# Fitting an antibody Fv to a Corynebacterium SMI1-KNR4 protein

This site asks a binder to handle several kinds of chemistry at once. Its loops present glycines, asparagines and aspartates, with aromatic rings and lysines close by. Polar groups that give up water need new hydrogen-bond partners, while nonpolar surfaces need a close fit. The target is an SMI1-KNR4 cell-wall protein from Corynebacterium, possibly just one domain of it.

Target sequence: MINYEDFVGFDGSDFELGGLSPELLAEGFAFAPDWLPQDFKDFFLDYYSWTVNGTEILPPAPAVVWDNAQMHLFDNFREWYPDREDFYPIAKLNGASYLVFHRKSDGQVECGYYDFTDEAWYGGGPYESFEKWAYALLENKRD

Starting Fv: VH: QVQLQESGAEVMKPGASVKISCKATGYTFTDSFMEWMKQRPGGGLEYIGEINPKIGKPYYNEKFKGKATFTADTSSNTAYMQLSSLTSEDSAVYYCARGMSLDNYWGQGTTLTVSS VL: DIELTQSPATLSVTPGDSVSLSCRASQSVFPLLHWYQQKSHEPPRLLIKYASTLASGIPSRFSGSGSGTDFTLSINSVETEDFGMYFCGQILNDNPTFGGGTKLEIK

Structure prediction before any mutation:
């Protein structure tokens, strides 16, 4: 479970405390792949959003809780990569680079920074979960 | 061989508009974003924004909203940037780049001089 | 905006020296930090992508390191062709930003 207090000294991390009701969460995730990890879904029970490393991590969503940026990201990603249903874009970085979930052939889901031009992972990933990715940011801050 | 060829240098008066072109050859134009960069003399690079040429959808840095307008013409494999309401602050070299320079493909630069 | 602060502003060296250039970010950007070289009247040239990955065609005397907010570009045994400007850049979200640059000049 990601705890915002573990990130208090991390410059560039800002949690929006609160969370979605279970009903809004279910409605938002109905628009997203059904294989998205449970720890990612559960994150939004405690937090509306998380801004970290200059990106905003938002739930897949009805518009009432968030702006249109995540829906725009997802639609654009599907237009560029229509055959890559094994990926979900969490945040766009630049060019062909994204923070993603990737569903492997065995059904396990990994998380990290991925570049679609290089078809490669960066930043020490992939990580085996959203939580592992998040806490790896703290380890990398220490050099 | 990937090449990005920009239009030639421009000298403009304040209040005018200018359109800079970036012709792409050597790859499928719609397969990559096209980014635009500004560099003033002695200064660092500023990101203006990018365009998705497949759907013609632009994204702008907040600083350049209302200043820059991006278009792409897939029949000529050419991206365009229009700068409006020119001032002396717009005097700079402007670059187009493919893949945010991670592919290391940049136009040669277009020098814009705005003088009264 | 994420601010990138480069130091020193100017670095005067003799060919054959080894040097390190610093880039500090106002918040964590690891691994999304890149290094560029720019010679007079030329477009920038990518040297290092994703903090430490050498770009295609770049000599192995260049290397990148760092994490979090502190990044270093190293040049082992500077050659005469290496003199010019060096910029760091970050590519987070649709608001990339760049450092002010370090000028590498002959002593």
């Amino acid at each position: 479970m990601i705890n915002y207090e573990d990130f208090v000294g991390f410059d560039g991390s800002d949690f929006e405390l609160g969370g979605l009701s279970p009903e809004l969460l279910a409605e938002g995730f109905a628009f997203a792949p059904d294989w998205l990890p449970q720890d990612f879904k559960d994150f939004f029970l405690d937090y509306y959003s998380w801004t970290v490393n200059g990106t905003e991590i938002l739930p897949p969503a009805p518009a009432v809780v968030w702006d249109n940026a995540q829906m725009h990201l997802f639609d654009n990603f599907r237009e560029w990569y229509p055959d890559r249903e094994d990926f979900y874009p969490i945040a766009k970085l630049n060019g062909a680079s994204y923070l993603v979930f990737h569903r492997k052939s065995d059904g396990q889901v990994e998380c990290g920074y991925y570049d679609f031009t290089d078809e490669a992972w960066y930043g020490g990933g992939p990580y085996e979960s959203f939580e592992k990715w998040a806490y790896a940011l703290l380890e990398n801050k220490r050099d | 061989q990937v090449q990005l060829q920009e239009s030639g240098a421009e000298v403009m008066k304040p209040g005018a508009s200018v359109k800079i072109s970036c012709k792409a050859t050597g790859y499928t134009f719609t397969d990559s974003f096209m980014e635009w960069m500004k560099q003033r003399p002695g200064g660092g690079l500023e990101y203006i924004g990018e365009i998705n040429p497949k759907i013609g959808k632009p994204y702008y840095n907040e600083k350049f909203k209302g200043k820059a307008t991006f278009t792409a013409d897939t029949s000529s494999n050419t991206a365009y940037m229009q700068l409006s309401s020119l001032t002396s602050e717009d005097s700079a070299v402007y670059y187009c780049a493919r893949g945010m320079s991670l592919d290391n493909y940049w136009g040669q630069g277009t020098t814009l001089t705005v003088s009264s | 905006d994420i601010e990138l602060t480069q130091s020193p502003a100017t670095l005067s060296v003799t060919p054959g020296d080894s040097v390190s250039l610093s880039c500090r970010a106002s918040q964590s950007v690891f691994p999304l930090l890149h290094w560029y070289q720019q010679k007079s009247h030329e477009p920038p040239r990518l040297l290092i992508k994703y903090a430490s990955t050498l770009a295609s065609g770049i000599p192995s005397r260049f290397s990148g390191s760092g994490s979090g907010t502190d990044f270093t570009l190293s040049i082992n045994s500077v050659e005469t062709e290496d003199f010019g400007m060096y910029f760091c850049g970050q590519i987070l979200n649709d608001n990339p930003t760049f450092g002010g640059g370090t000028k590498l000049e002959i002593k």

The structures here were modelled, and every binding effect is a prediction rather than a measurement. Binder residues are labelled heavy or light and numbered sequentially along each chain, not by an antibody scheme; unlabelled residues belong to the target. Each trial modified the best design so far, the incumbent.

## Trial 1

Heavy Glu35 to Val changed a CDR-H1 residue that grazed Asn94 and Gly95. Light Tyr50 to Asn, in CDR-L2, removed a side chain that hydrogen-bonded to Ser97 and Asp115 and lay against Tyr122.

Predicted binding went down, so the starting design stayed. The variant could not be placed reliably on the target, though asparagine was plausibly too short to do the tyrosine's jobs.

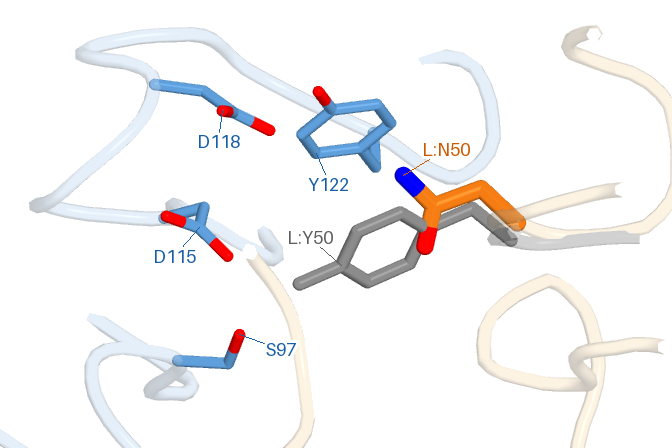
Light Tyr50 to Asn, laid onto the earlier pose near Ser97, Asp115 and Tyr122, with the old side chain gray, the new one orange and target residues blue. Here and below, any dashes link polar atoms that lie close in one sampled model; the text goes by what most predictions agree on, which may be fewer bonds.

## Trial 2

In CDR-L3, light Leu92 to Gly removed packing against Asn53 and Gly54, while light Pro96 to Ile changed a residue resting on Asn94.

The computed effect was a large improvement, and both edits were kept. Light Gly92 only brushed the target, light Ile96 still met Asn94, and heavy Glu50 gained a hydrogen bond to Asn94. Shedding the leucine and the rigid proline may have let the loop settle better.

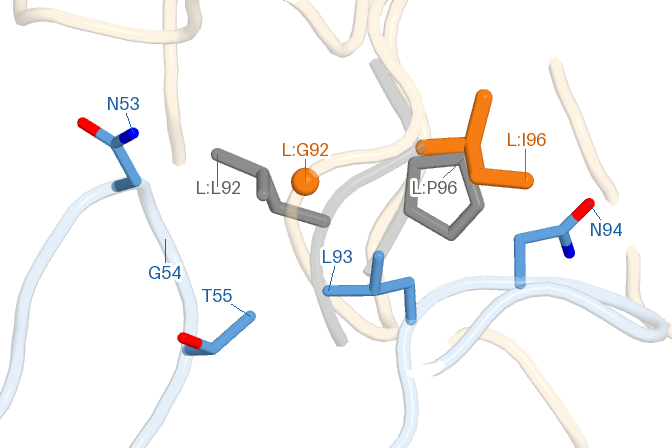
Light Leu92 to Gly and light Pro96 to Ile, with Asn53, Gly54 and Asn94.

## Trial 3

Light Phe30 to Ser, in CDR-L1, replaced a residue that packed on Asn140 and bonded to Asn53 through its own backbone. Light Ile96 to Arg changed a neighbor of Asn94.

The modelled complex appeared less stable than the incumbent, and the edits were dropped. Light Ser30 kept the backbone bond but lost Asn140. Light Arg96 hydrogen-bonded to Asn94 as heavy Glu50 stopped doing so. Lost aromatic packing or a partly buried charge could have been responsible.

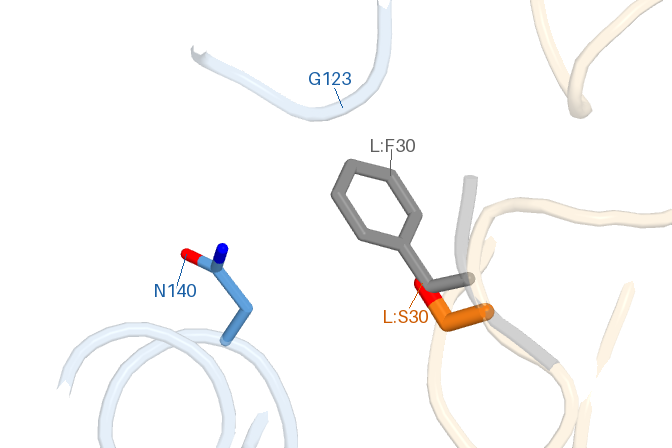
Light Phe30 to Ser, near Gly123 and Asn140.

## Trial 4

Light Ile91 to Gly and light Ile96 to Leu changed CDR-L3 residues packed against Asn94. Light Asp94 to Ser removed an acid that by now only grazed Lys92.

The binder was predicted to grip more tightly and became the incumbent. Light Gly91 made a main-chain hydrogen bond with the backbone of Asn94, and the light Gly92 backbone bonded to Thr55. Light Leu96 preserved the packing, while light Ser94 had no steady partner. Less bulk probably let the backbones approach.

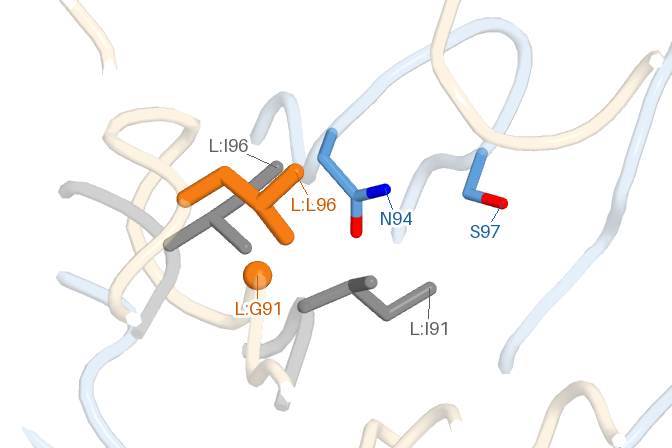
Light Ile91 to Gly and light Ile96 to Leu, with Asn94 and Ser97.

## Trial 5

Heavy Phe29 to Ile changed a CDR-H1 residue with no steady contact. In CDR-H2, heavy Ile55 to Thr altered packing on Glu79, and heavy Lys57 to Ile replaced a residue skimming His72 and Asn76. Heavy Met100 to Pro changed a CDR-H3 residue just reaching Asn94.

Predicted binding went up, and all four were carried forward. Heavy Pro100 packed on Gly95 and Ala96, while the other three made little or no contact. Light Asn93 gained bonds to the backbones of Gly54 and Asn94. Proline may have stiffened its loop usefully, but its share cannot be separated.

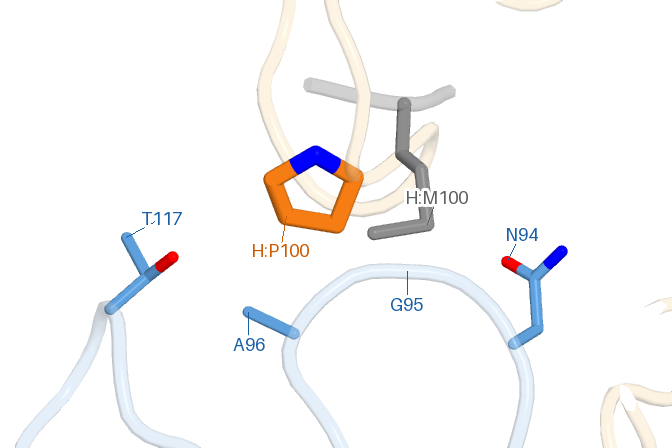
Heavy Met100 to Pro, beside Asn94, Gly95 and Ala96.

## Trial 6

Light Tyr50 to Phe removed the hydroxyl bonding to Ser97 and Asp115. Light Gly91 to Ser added a side chain where the backbone paired with Asn94.

The expected effect on binding was a reduction, so the incumbent stood. Light Phe50 retained only Tyr122, and light Ser91 packed on Asn94 without the backbone bond. Either loss of hydrogen bonding could explain the result.

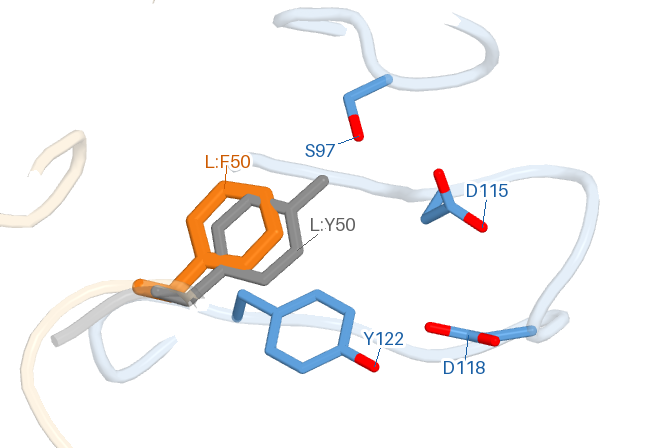
Light Tyr50 to Phe, with Ser97, Asp115 and Tyr122.

## Trial 7

Heavy Leu102 to Gln changed a CDR-H3 residue that lightly touched Asn94 and Asp115. Light Ser28 to Glu, in CDR-L1, replaced one that packed on Phe10 and hydrogen-bonded to Asn53.

The complex appeared more stable in the model, and both edits stayed. Heavy Gln102 bonded to the Asn94 backbone and packed on Gly95 and Thr117; its amide probably suited this polar patch better than leucine. Light Glu28 reached Phe10, Asp11 and Lys141 and paired backbones with Asp11, although the two acids sat close together.

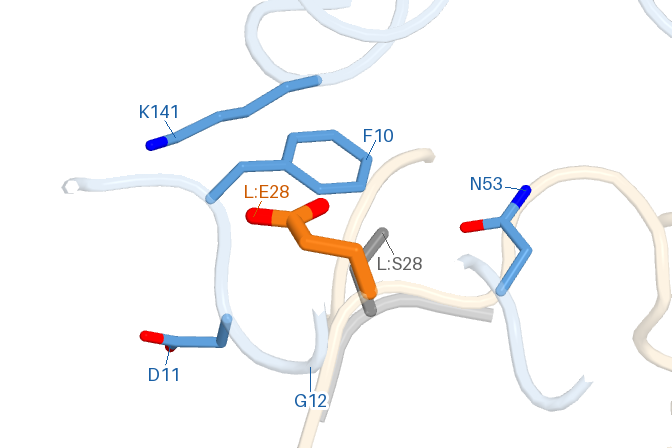
Light Ser28 to Glu, among Phe10, Asp11, Asn53 and Lys141.

## Trial 8

Light Phe30 to Met replaced the ring against Asn140. Light Lys49 to Glu reversed a framework charge that formed a salt bridge with Asp118.

The predicted grip was far looser, and neither edit was kept. No trustworthy pose emerged. Repulsion from Asp118 seems a likely cause, though losing the ring may also have mattered.

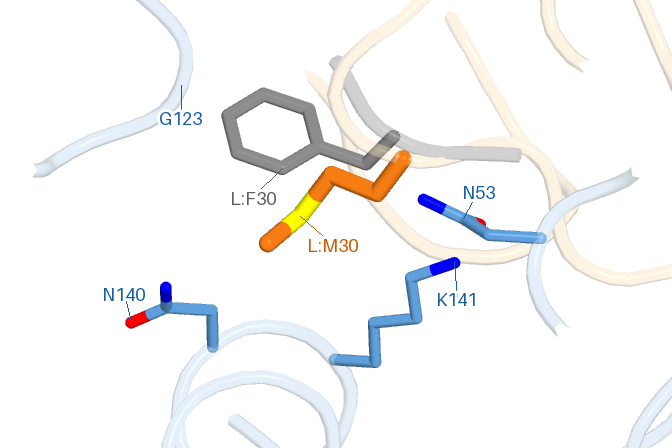
Light Phe30 to Met, near Asn53 and Asn140.

## Trial 9

In CDR-L1, light Val29 to Gln changed a residue with only a glancing contact to Asn53. Light Pro31 to Asn replaced one nestled against Tyr113, Tyr122 and Gly123.

Computed binding fell steeply, leaving the incumbent in place. Neither new residue held a steady contact, light Phe30 picked up Tyr113, Ala136 and Leu137, and heavy Glu35 and heavy Gln102 lost their bonds to Asn94. The original pair probably supported the loop's shape, and with it the wider fit.

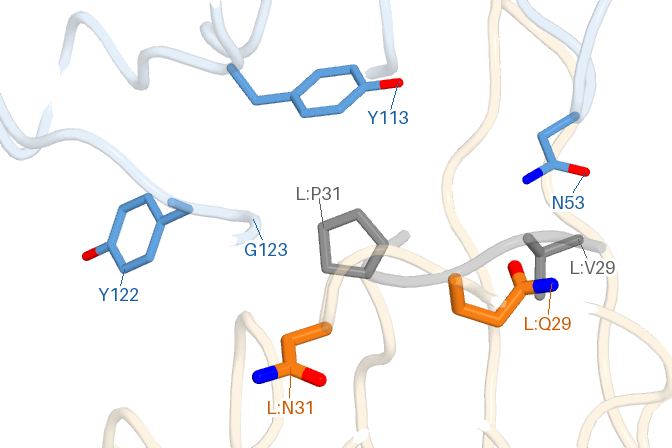
Light Pro31 to Asn and light Val29 to Gln, with Asn53, Tyr113, Tyr122 and Gly123.

## Trial 10

Four edits restored starting residues. Light Glu28 to Ser acted beside Phe10, Asp11 and Lys141; light Gly91 to Ile at the backbone bond with Asn94; light Gly92 to Leu at a faint contact with Asn53, Gly54, Thr55 and Leu93; and light Leu96 to Pro at the edge of Asn94.

The predicted effect was a large reduction, and all were discarded. Light Ser28 kept only Phe10. The restored CDR-L3 residues all packed on the target, and light Ile91 retained the backbone bond, yet heavy Gln102 lost its Asn94 bond and Thr117 contact. The extra bulk may have shifted the heavy chain.

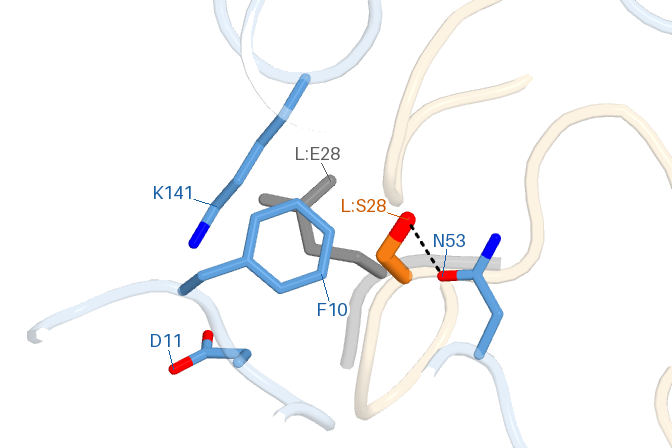
Light Glu28 to Ser, with Phe10, Asp11 and Lys141.

## Trial 11

Heavy Gln102 to Leu removed the amide bonded to Asn94. Light Glu28 to Ser again shortened the residue reaching Lys141, and light Gly91 to Ile added bulk beside Asn94. Light Ser94 to Asn changed a residue whose backbone bonded to Lys92 and Asn94.

The modelled complex appeared less stable and was set aside. Heavy Leu102 packed only on Asp115, and light Ser28 lost Lys141 but regained Asn53. Light Ile91 packed on Asn94, and light Asn94 bonded to Lys92. These gains apparently did not cover the losses.

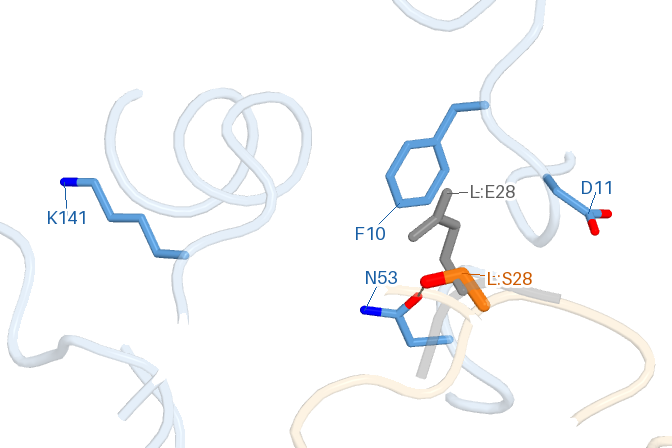
Light Glu28 to Ser, near Phe10, Asp11 and Asn53.

## Trial 12

Heavy Asp31 to Lys changed a CDR-H1 residue grazing Trp80, and heavy Glu35 to Val removed what had become a hydrogen bond to Asn94. Light Leu32 to Gln altered CDR-L1 packing against Leu93 and Tyr113.

The binder was expected to hold more loosely, so the incumbent remained. Heavy Lys31 stayed peripheral, heavy Val35 found no steady partner, and light Gln32 kept only Leu93. Swapping polar and nonpolar character at these last two positions probably suited neither.

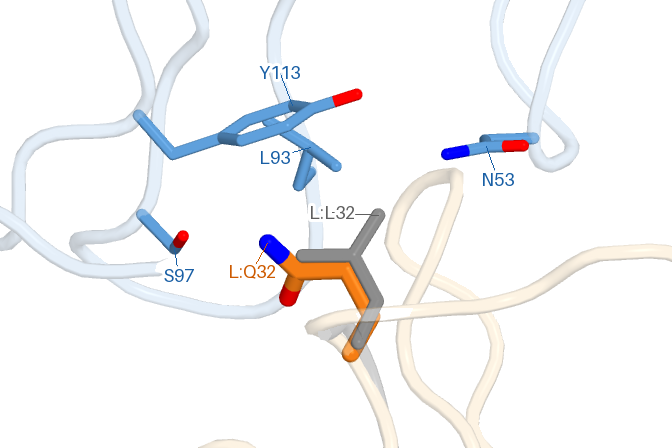
Light Leu32 to Gln, with Leu93 and Tyr113.

## Trial 13

Heavy Asp31 to Ser revisited the fringe of Trp80. Light Gly92 to Asp added an acid where the glycine skimmed Asn53, Gly54, Thr55 and Leu93.

Predicted binding dropped sharply, and the pair was rejected. Heavy Ser31 still barely reached Trp80. Light Asp92 pressed on Gly54, while heavy Glu35 lost its Asn94 bond. As with leucine here, a side chain may have crowded the fit, this time with an unpaired charge.

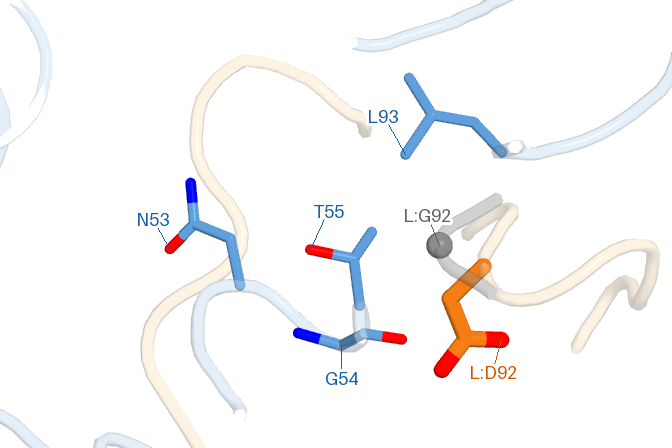
Light Gly92 to Asp, beside Asn53, Gly54, Thr55 and Leu93.

## Trial 14

Heavy Phe33 to Met replaced a CDR-H1 ring packed against Trp80, Lys92 and Gly95. Heavy Ser101 to Thr added a methyl to a CDR-H3 residue hydrogen-bonded to Asn94.

The computed effect was an improvement, giving a new incumbent. Heavy Met33 kept only Trp80, but heavy Thr101 added packing and a bond to the backbone of Asn94, and heavy Gln102 gained Ala96. A slimmer neighbor and a branched hydroxyl may together have seated CDR-H3 more snugly.

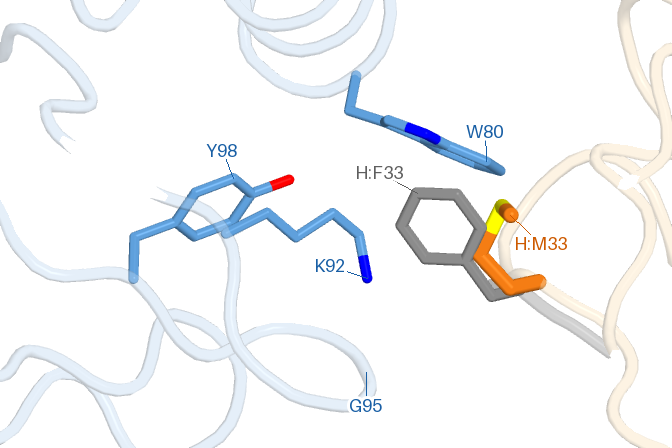
Heavy Phe33 to Met, with Trp80, Lys92 and Gly95.

## Trial 15

Heavy Asn52 to Thr changed a CDR-H2 residue lying against Trp80. Light Asn93 to Ser shortened a CDR-L3 residue bonded to the backbones of Gly54 and Asn94.

The complex appeared less stable in the prediction, and the edits were dropped. Heavy Thr52 still met Trp80, but light Ser93 kept only the main-chain bond with Asn94, probably being too short to reach Gly54. Heavy Thr101 also lost some of its hold on Asn94.

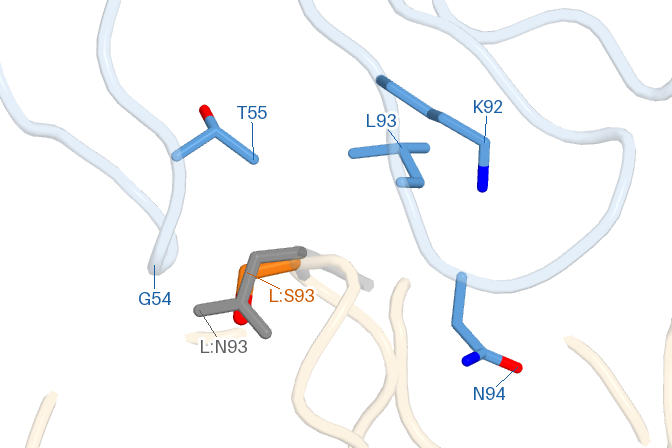
Light Asn93 to Ser, near Gly54 and Asn94.

## Trial 16

Light Leu32 to Val trimmed the side chain touching Leu93 and Tyr113. Light Ser94 to Asp restored an acid where the backbone bonded to Asn94.

The modelled grip was much looser, and the incumbent stayed. Light Val32 lost Tyr113, as glutamine had. Light Asp94 formed a salt bridge with Lys92, but heavy Glu50 lost its own, suggesting that the acids competed for one partner.

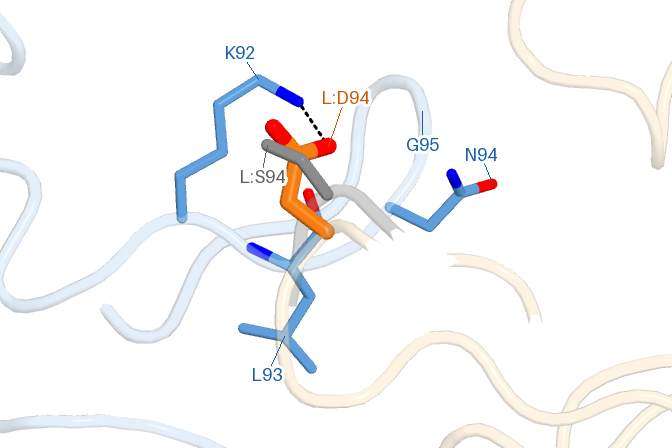
Light Ser94 to Asp, with Lys92 and Asn94.

## Trial 17

Heavy Gln102 to Asn shortened a residue now bonding to Asn94, Ala96, Ser97 and Asp115. Light Gln27 to Asn shortened a CDR-L1 neighbor of Asp11 and Gly12. Light Gly91 to Gln and light Asn93 to Ile changed residues bonded to the Asn94 backbone and, for the latter, Gly54.

Predicted binding fell a long way, and nothing was kept. Heavy Asn102 merely brushed Asp115, presumably lacking the reach. Light Asn27 held its contacts, while light Gln91 and light Ile93 found new packing but lost their main-chain pairing with Asn94.

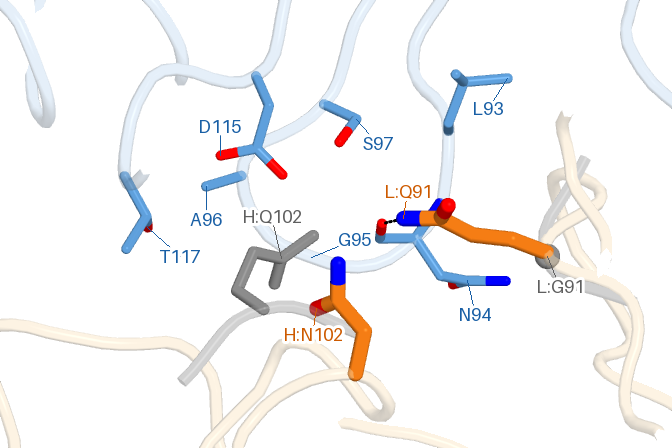
Heavy Gln102 to Asn and light Gly91 to Gln, around Asn94, Ala96, Ser97 and Asp115.

## What this target wants

The best design came from trial 14 and included the edits from trials 2, 4, 5 and 7. It was predicted to bind far better than the start, with a confidently modelled interface.

Final Fv: VH: QVQLQESGAEVMKPGASVKISCKATGYTITDSMMEWMKQRPGGGLEYIGEINPKTGIPYYNEKFKGKATFTADTSSNTAYMQLSSLTSEDSAVYYCARGPTQDNYWGQGTTLTVSS VL: DIELTQSPATLSVTPGDSVSLSCRASQEVFPLLHWYQQKSHEPPRLLIKYASTLASGIPSRFSGSGSGTDFTLSINSVETEDFGMYFCGQGGNSNLTFGGGTKLEIK

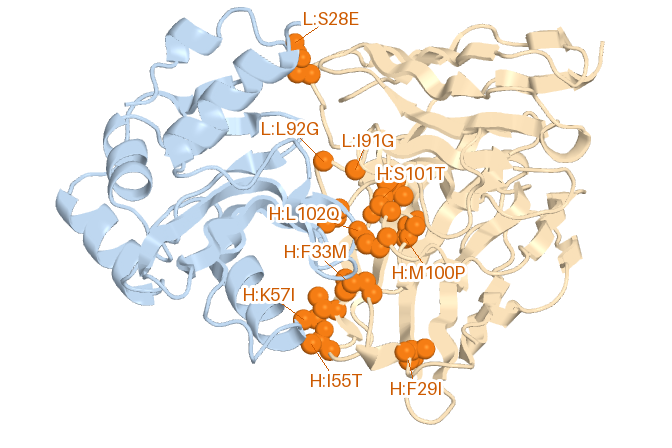
The final complex, with the target pale blue, the binder pale orange and side chains that differ from the start as orange spheres.

Edits always came in groups, so individual preferences remain inferences. The predictions favor surrounding Asn94 and its neighbors with hydrogen bonds: an acid at heavy 35, threonine at heavy 101, a long amide at heavy 102, and the CDR-L3 backbone. That loop fared best with glycines at light 91 and 92, asparagine at light 93, serine at light 94 and leucine at light 96.

Farther out, they favor light Tyr50 with its hydroxyl, and nonpolar packing from light Phe30, light Pro31, light Leu32 and, against Trp80, heavy Met33. In the final model, light Lys49 paired with Asp118, light Glu28 with Lys141 and heavy Glu50 with Lys92.

The predictions argue against side chains at the CDR-L3 glycines, a shorter or nonpolar residue at heavy 102, smaller or more polar CDR-L1 packing residues, an acid facing Asp118, and a second acid competing for Lys92.